The target is a DUF302 domain-containing protein.

Target sequence: MQIKFDYTVKTDKSFEQAAVDIRKAVEAKGWTVLQVYDMKEMLAVKGFELANLKLFEICNAKQAYQFLKEDSLISLCMPCRISLYEKNGEIFISGMRPVMIGEFFPDLDLGELPLKVDEDLRGIVDKAK

Starting minibinder sequence: NEREELHEQYIKFLLALMVNALFQFERIKQENDLDEEEAEELFEEYMDKFRQLVDKARRRLQDDSEELDEIIAEFRALLRALANN

Structure prediction before any mutation:
Amino acid sequence: MQIKFDYTVKTDKSFEQAAVDIRKAVEAKGWTVLQVYDMKEMLAVKGFELANLKLFEICNAKQAYQFLKEDSLISLCMPCRISLYEKNGEIFISGMRPVMIGEFFPDLDLGELPLKVDEDLRGIVDKAK
Amino acid sequence: NEREELHEQYIKFLLALMVNALFQFERIKQENDLDEEEAEELFEEYMDKFRQLVDKARRRLQDDSEELDEIIAEFRALLRALANN
């Protein structure tokens, strides 16, 4: 089995431009950006140093409802997240792949839902790149 | 080997879900201004939910290792710290 939990791409955009373009890509797909966390700033307040990292909580309400009606425990897999981070002078955009939900809930009949949501997520990441 | 690759992906996913659960807990606690009893009820709810997720991974991977127990223990400690603040 060749499953990966993440879909990660490198971008040549600045960190700031990538952040703008992630939000645009999410909204262009008809999804919602629920929250954006600036982890470097949040941890700096506590005295910790971290390279630039932002977490985007994103959601498609209809798809979320379709998962939640099958098993409420899937709520811990939500919302979908995209991270934008710097590592060794390079900038990456990484999405947590919804196909992993199908792996954790093999007895549920989720149909094509995990694959469709995964395709949407990868498309958002690719558009923001 | 294929089993090791699957194990690694499940562990990474569980760690991501642990972070997600901690954010959910903190948001609910703060947005609803939970008192001590309410925060303790939410703590137990999240512990139960996270154990269930780890148990799914344990069954799928056929894994009795201490690594999964350590992940549960880490979650408990972090969640306790959030519940007490």

All structures and outcomes below are computed predictions, and none has been measured experimentally.

## Design 1: K49Y

Binder K49, in helix 2, lies against target L73 and L76. The predicted binding call for K49Y is a loss relative to the starting sequence, which remains the baseline. Tyrosine touches the same leucines, but the backbone of binder A16 loses its hydrogen bond to target R81. A rigid ring may fit here less easily than a flexible chain.

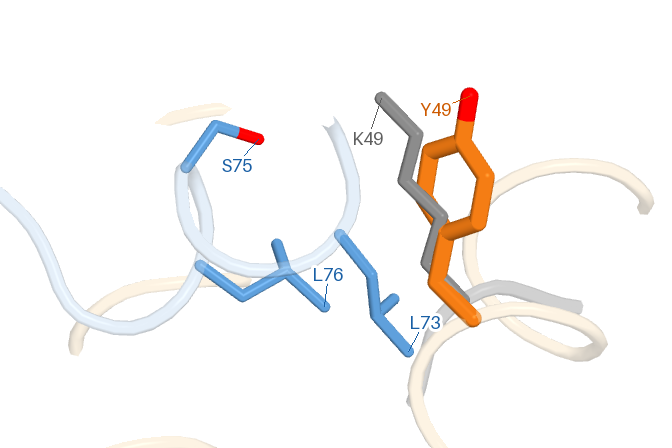
K49Y near target L73, S75 and L76, with the old side chain gray, the new one orange and target residues blue. These views use one predicted model apiece and draw its polar contacts as dashes; the description keeps to bonds found in a majority of the models.

## Design 2: L6Y

Binder L6, early in helix 1, only grazes target I3. For L6Y, the model expects binding to rise, and this design becomes the baseline. Tyrosine rests against target I3 and E103 and hydrogen-bonds to E103, while binder Y10 gives up its own bond to that glutamate. A ring with a polar tip probably suits this mixed surface.

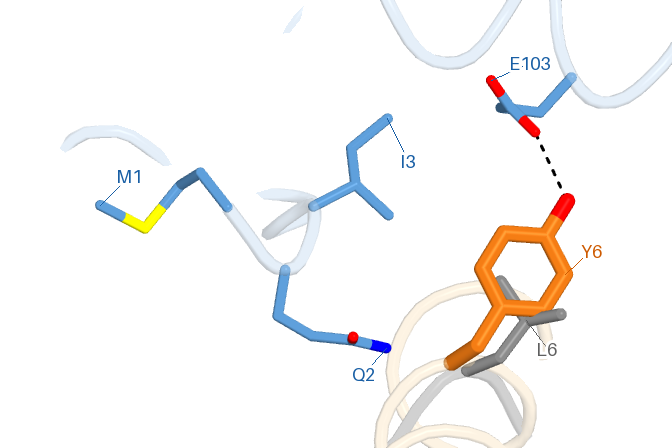
L6Y near target Q2, I3 and E103.

## Design 3: V19Y

Binder V19, in helix 1, makes marginal contact with target R81. With V19Y, the binder is predicted to bind about as strongly as the baseline, which is retained. Tyrosine finds no lasting partner, suggesting that this position contributes little.

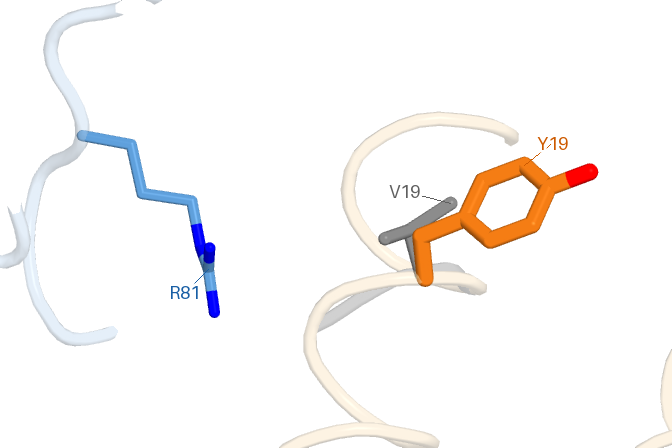
V19Y near target R81.

## Design 4: Q9A, L14A, K49R

Binder Q9 contacts target K4 and hydrogen-bonds to the backbone of target F5. Binder L14 meets target F104, and binder K49 meets the L73/L76 patch. Predicted binding for the Q9A, L14A, K49R variant shows a large loss against the baseline. No reliable bound arrangement emerges. The alanines remove a hydrogen-bonding group and nonpolar surface, but the effects of the edits cannot be separated.

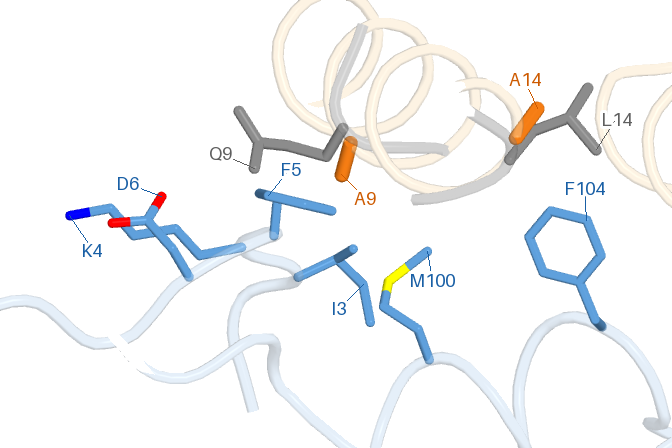
Q9A and L14A near target K4, F5 and F104.

## Design 5: A21D

Binder A21, in helix 1, sits just within reach of target L76. The computed call for A21D is a large loss. Aspartate presses against L76, and binder N20 and Q24 lose hydrogen bonds to the target backbone at L76 and S75, respectively. A carboxylate beside leucine is probably costly to shield from water and may disturb its neighbours.

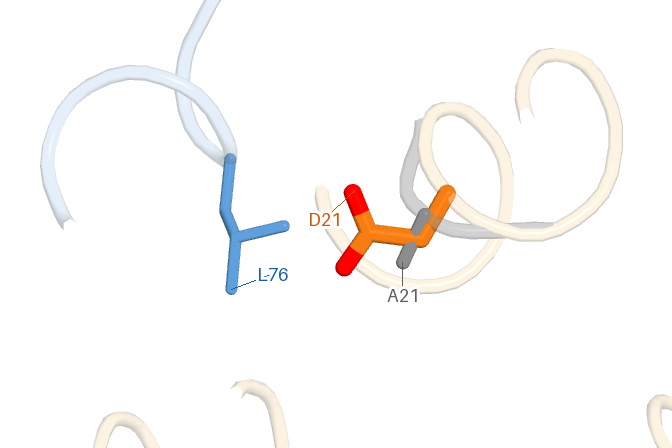
A21D near target L76.

## Design 6: F13T, L14F, F23L

In helix 1, F13 nestles among target F5, M96, M100 and F104, while L14 touches target F104 and F23 touches target Y37. For F13T, L14F and F23L together, the model expects binding to fall sharply. Positions 14 and 23 keep their partners, but threonine no longer reaches F5 or M96. An underfilled hydrophobic site is a plausible cause, although F13T is not tested alone.

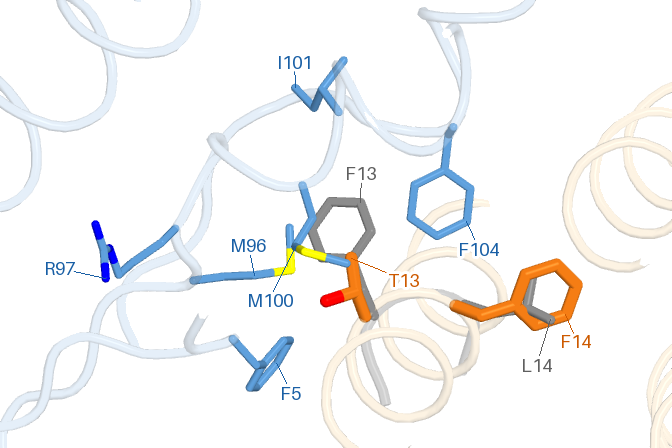
F13T and L14F near target F5, M96, M100 and F104.

## Design 7: Y10D

Binder Y10 lies across target E103 and F104. If edited by Y10D, the binder is predicted to bind less strongly. Aspartate retains only F104, and binder Y6 also loses its hold on E103. Placing a negative charge near that glutamate probably outweighs the new contacts that helix 2 makes nearby.

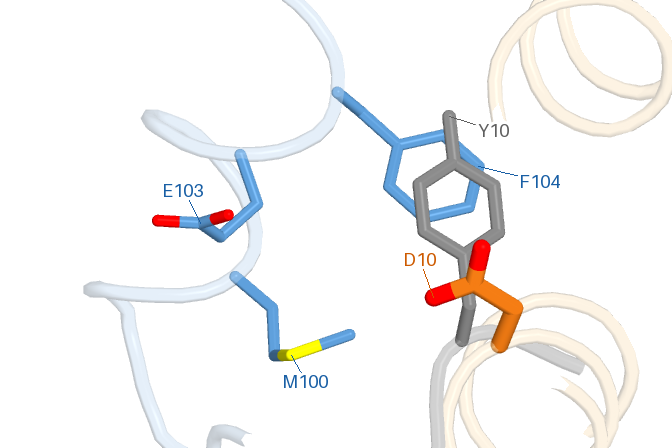
Y10D near target M100, E103 and F104.

## Design 8: Y6H, N20I, F23L

Binder Y6 engages target I3 and E103, binder N20 hydrogen-bonds to target R81 and the L76 backbone, and binder F23 meets target Y37. Modelled binding of the Y6H, N20I, F23L variant falls far below the baseline. Histidine scarcely reaches E103, isoleucine touches R81 without hydrogen bonding, and leucine contacts target Y37 and M39. The salt bridge from binder R27 to target E57 also disappears. These polar losses may add up, but no single edit can be blamed.

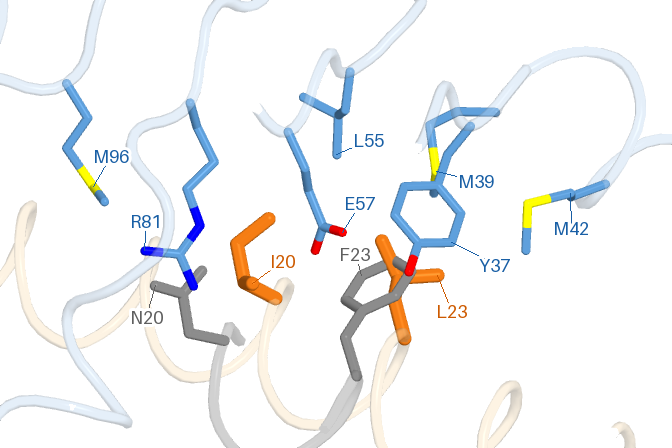
N20I and F23L near target Y37, M39, E57 and R81.

## Design 9: Y6K, L14F, Q24D

Binder Q24 hydrogen-bonds to the target backbone at S75 and M78, while binder Y6 meets target I3 and E103 and binder L14 meets target F104. The predicted call for Y6K, L14F and Q24D is a large loss. The model cannot place this binder with confidence. Aspartate is shorter than glutamine and cannot donate hydrogen bonds, which could contribute alongside the other edits.

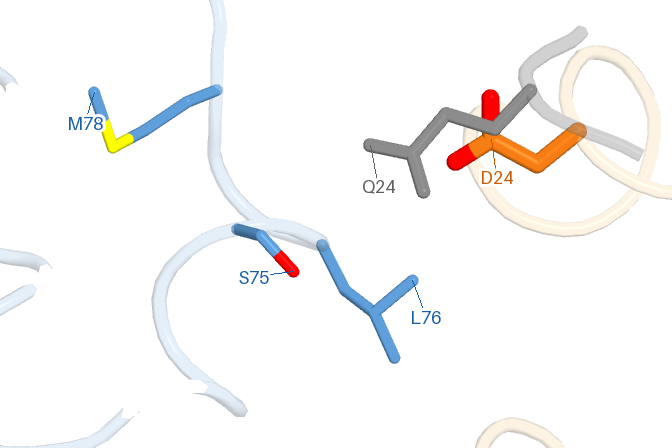
Q24D near target S75, L76 and M78.

## Design 10: Y6P, Q9M, K56I

Binder Y6 and Q9 hold the target's N-terminal segment, with Y6 also bonded to target E103. Binder K56, in helix 2, rests on target F105. For Y6P, Q9M and K56I together, the model expects binding to drop steeply. Proline has no stable partner, methionine touches target I3 and M100 without bonding to F5, and isoleucine meets target F104 and F105. Both the lost hydrogen bonds and proline's tendency to distort helices may matter.

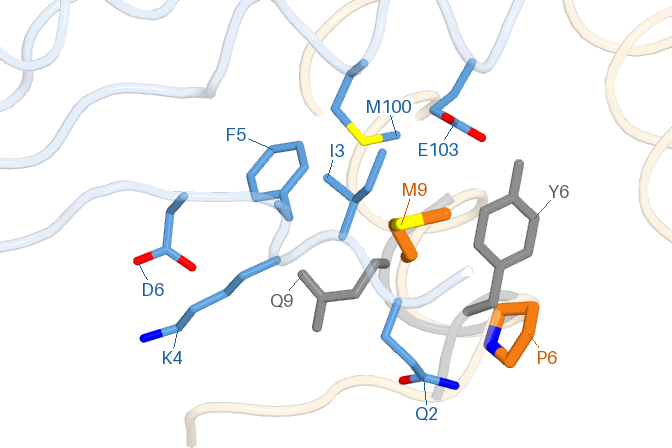
Q9M and Y6P near target I3, K4, F5, M100 and E103.

## Design 11: Q9M

Binder Q9 lies along target K4, with its amide bonded to the F5 backbone. With Q9M alone, the binder is predicted to bind much less strongly. Methionine spreads over target I3, K4, F5 and M100 but forms no hydrogen bond. Broader nonpolar contact apparently cannot make up for leaving that backbone without its partner.

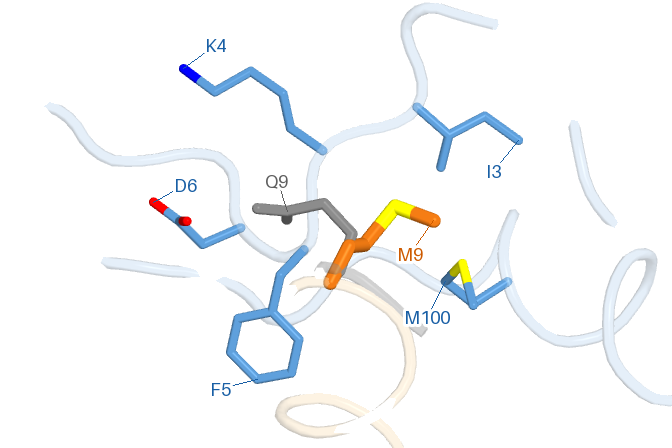
Q9M near target I3, K4, F5 and M100.

## Design 12: Q9F

The same glutamine, which contacts target K4 and F5, is replaced by an aromatic residue. Computed binding for the Q9F variant shows a large loss relative to the baseline. The complex has no dependable predicted arrangement. Phenylalanine is bulky and, like methionine, lacks the amide, supporting the inference that position 9 needs a hydrogen-bonding side chain.

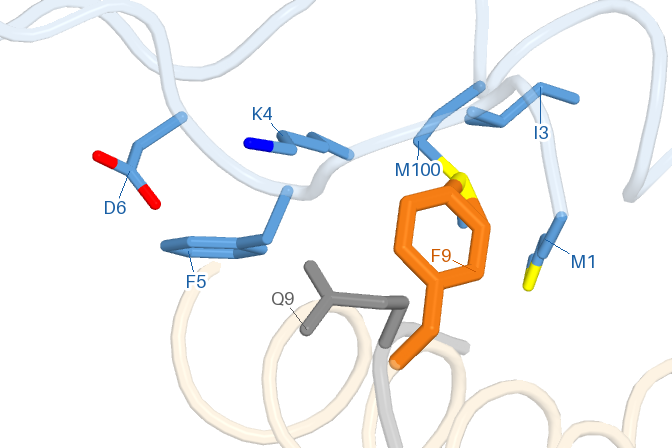
Q9F near target I3, K4, F5 and M100.

## Design 13: Y46P

Binder Y46, in helix 2, covers target L76. The modelled call for Y46P is a large loss. Proline makes no persistent target contact, and binder Q24 loses its bond to the target S75 backbone. The result could reflect the missing ring, a distorted helix or both.

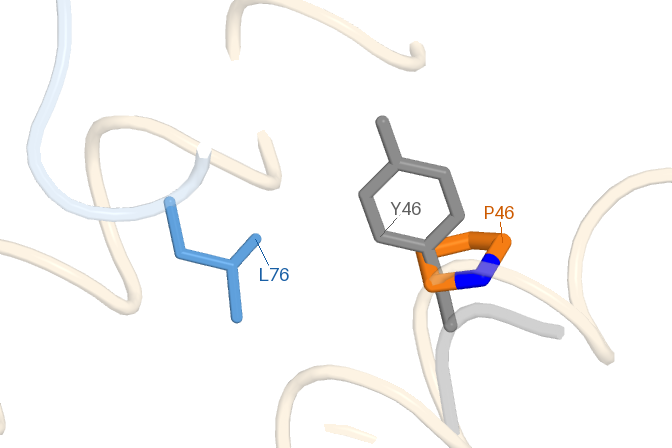
Y46P near target L76.

## Design 14: N20I

Binder N20 hydrogen-bonds to target R81 and the L76 backbone. For N20I alone, the model expects binding to fall. Isoleucine leans on target R81 and M96 but can form neither bond, and binder R27 loses its hydrogen bond to target Y37. This site seems to favor a polar amide over added hydrophobic surface.

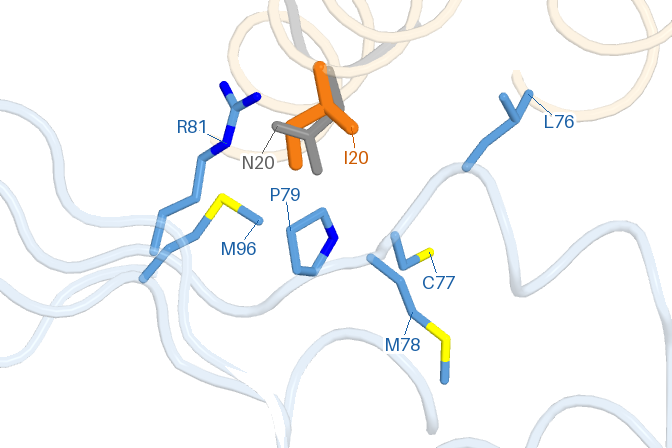
N20I near target L76, M78, R81 and M96.

## Design 15: K49M

Binder K49 extends over target L73 and L76. If edited by K49M, the binder is predicted to bind more strongly, and this edit joins L6Y in the baseline. Methionine keeps both leucine contacts, and binder Q9 now also reaches target I3. Methionine probably suits the patch because it sheds lysine's charge while remaining slender and flexible, unlike tyrosine.

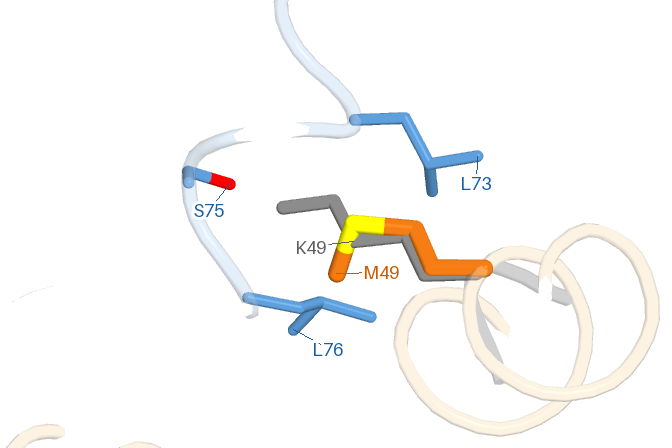
K49M near target L73, S75 and L76.

## Design 16: Q9E, E31A, M49L

Binder Q9 touches target I3 and K4 and bonds to the F5 backbone. Binder E31 has no regular partner, and binder M49 spans target L73 and L76. Predicted binding for the Q9E, E31A, M49L variant is a loss against the baseline. Glutamate preserves the backbone bond but approaches the negative charge of target D6. Alanine makes no steady contact, and leucine misses L76. Repulsion, poorer coverage or both could be responsible.

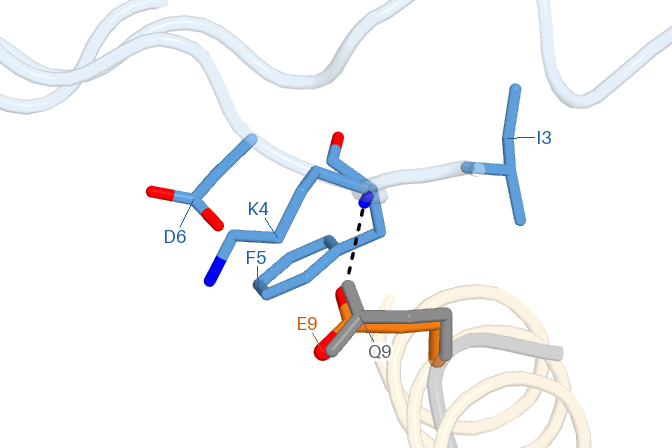
Q9E near target I3, K4, F5 and D6.

## Design 17: L17R

Binder L17, in helix 1, contacts target C77 and F104. The computed call for L17R is a large loss. Arginine hydrogen-bonds to the target backbone at L76, M78 and P79, but binder N20 and Q24 lose their bonds to target L76 and S75. It probably displaces existing interactions while burying a charge in largely nonpolar surroundings.

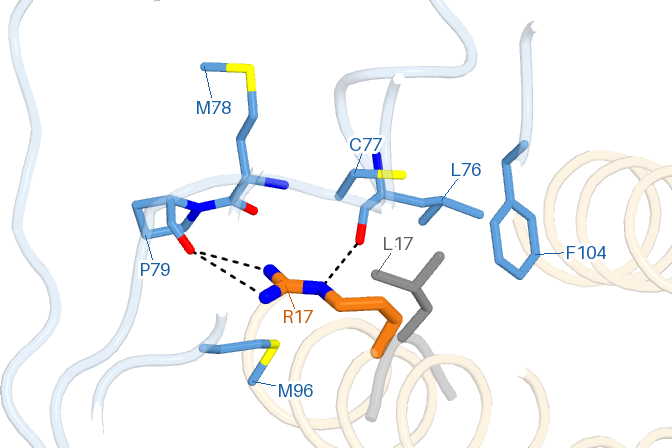
L17R near target L76, C77, M78, P79 and F104.

## Design 18: F23M

Binder F23 rests against target Y37. For F23M, the model expects binding to hold roughly steady, and the baseline keeps phenylalanine. Methionine maintains the contact, suggesting that a nonpolar side chain here need not be aromatic.

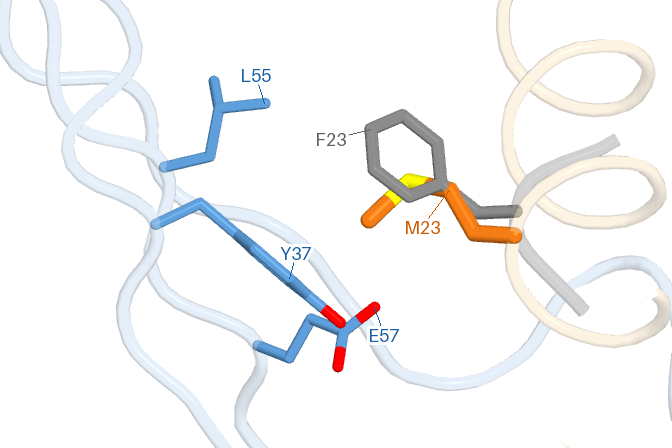
F23M near target Y37, L55 and E57.

## Design 19: L17V, Q52R, K56R

Binder L17 meets target C77 and F104. In helix 2, Q52 touches target L73, and K56 touches target L73 and F105. With L17V, Q52R and K56R, the binder is predicted to bind more strongly, and all are carried forward. Binder V17 contacts target L76 and C77, and binder R52 stays on L73. Binder R56 keeps F105, forms salt bridges with target D71 and D107, and hydrogen-bonds to the F104 backbone. This charge pairing is an attractive explanation, but no design isolates it.

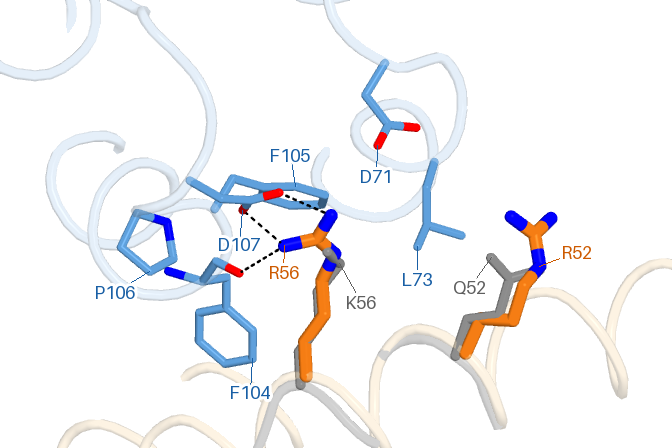
K56R and Q52R near target D71, L73, F104, F105 and D107.

## Final design and target preferences

The best design combines L6Y, L17V, K49M, Q52R and K56R. It has a confidently modelled interface and is predicted to bind far better than the starting binder.

Final sequence: NEREEYHEQYIKFLLAVMVNALFQFERIKQENDLDEEEAEELFEEYMDMFRRLVDRARRRLQDDSEELDEIIAEFRALLRALANN

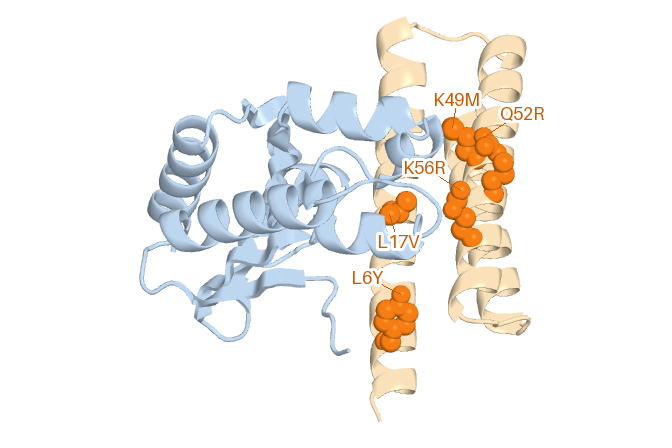
The final complex, with the target pale blue, the binder pale orange and side chains that differ from the start as orange spheres.

The predictions favor a nonpolar centre supported by well-placed hydrogen bonds. In binder helix 1, Y10, F13 and L14 cover the target surface around M100 and F104, and a nonpolar residue at position 17 meets target C77. In helix 2, Y46, M49 and L53 cover target L76, with flexible methionine preferred at 49.

Among polar contacts, the predictions favor glutamine at binder position 9 for the target F5 backbone, asparagine at 20 for target R81 and the nearby backbone, and tyrosine at 6 for target E103. Binder Q24 also bonds to the target backbone, though it is never edited alone. Binder arginines at 27, 56 and 60 pair with target E57, D71/D107 and E103, respectively, but their individual contributions are untested. Binder positions 19 and 23 tolerate tyrosine and methionine, respectively.

The predictions disfavor hydrophobic replacements for the amides at binder positions 9 and 20, aspartate at 10 or 21, arginine at 17, proline at 46 and tyrosine at 49. Extra contacts tend not to help when they cost existing hydrogen bonds to the target's backbone.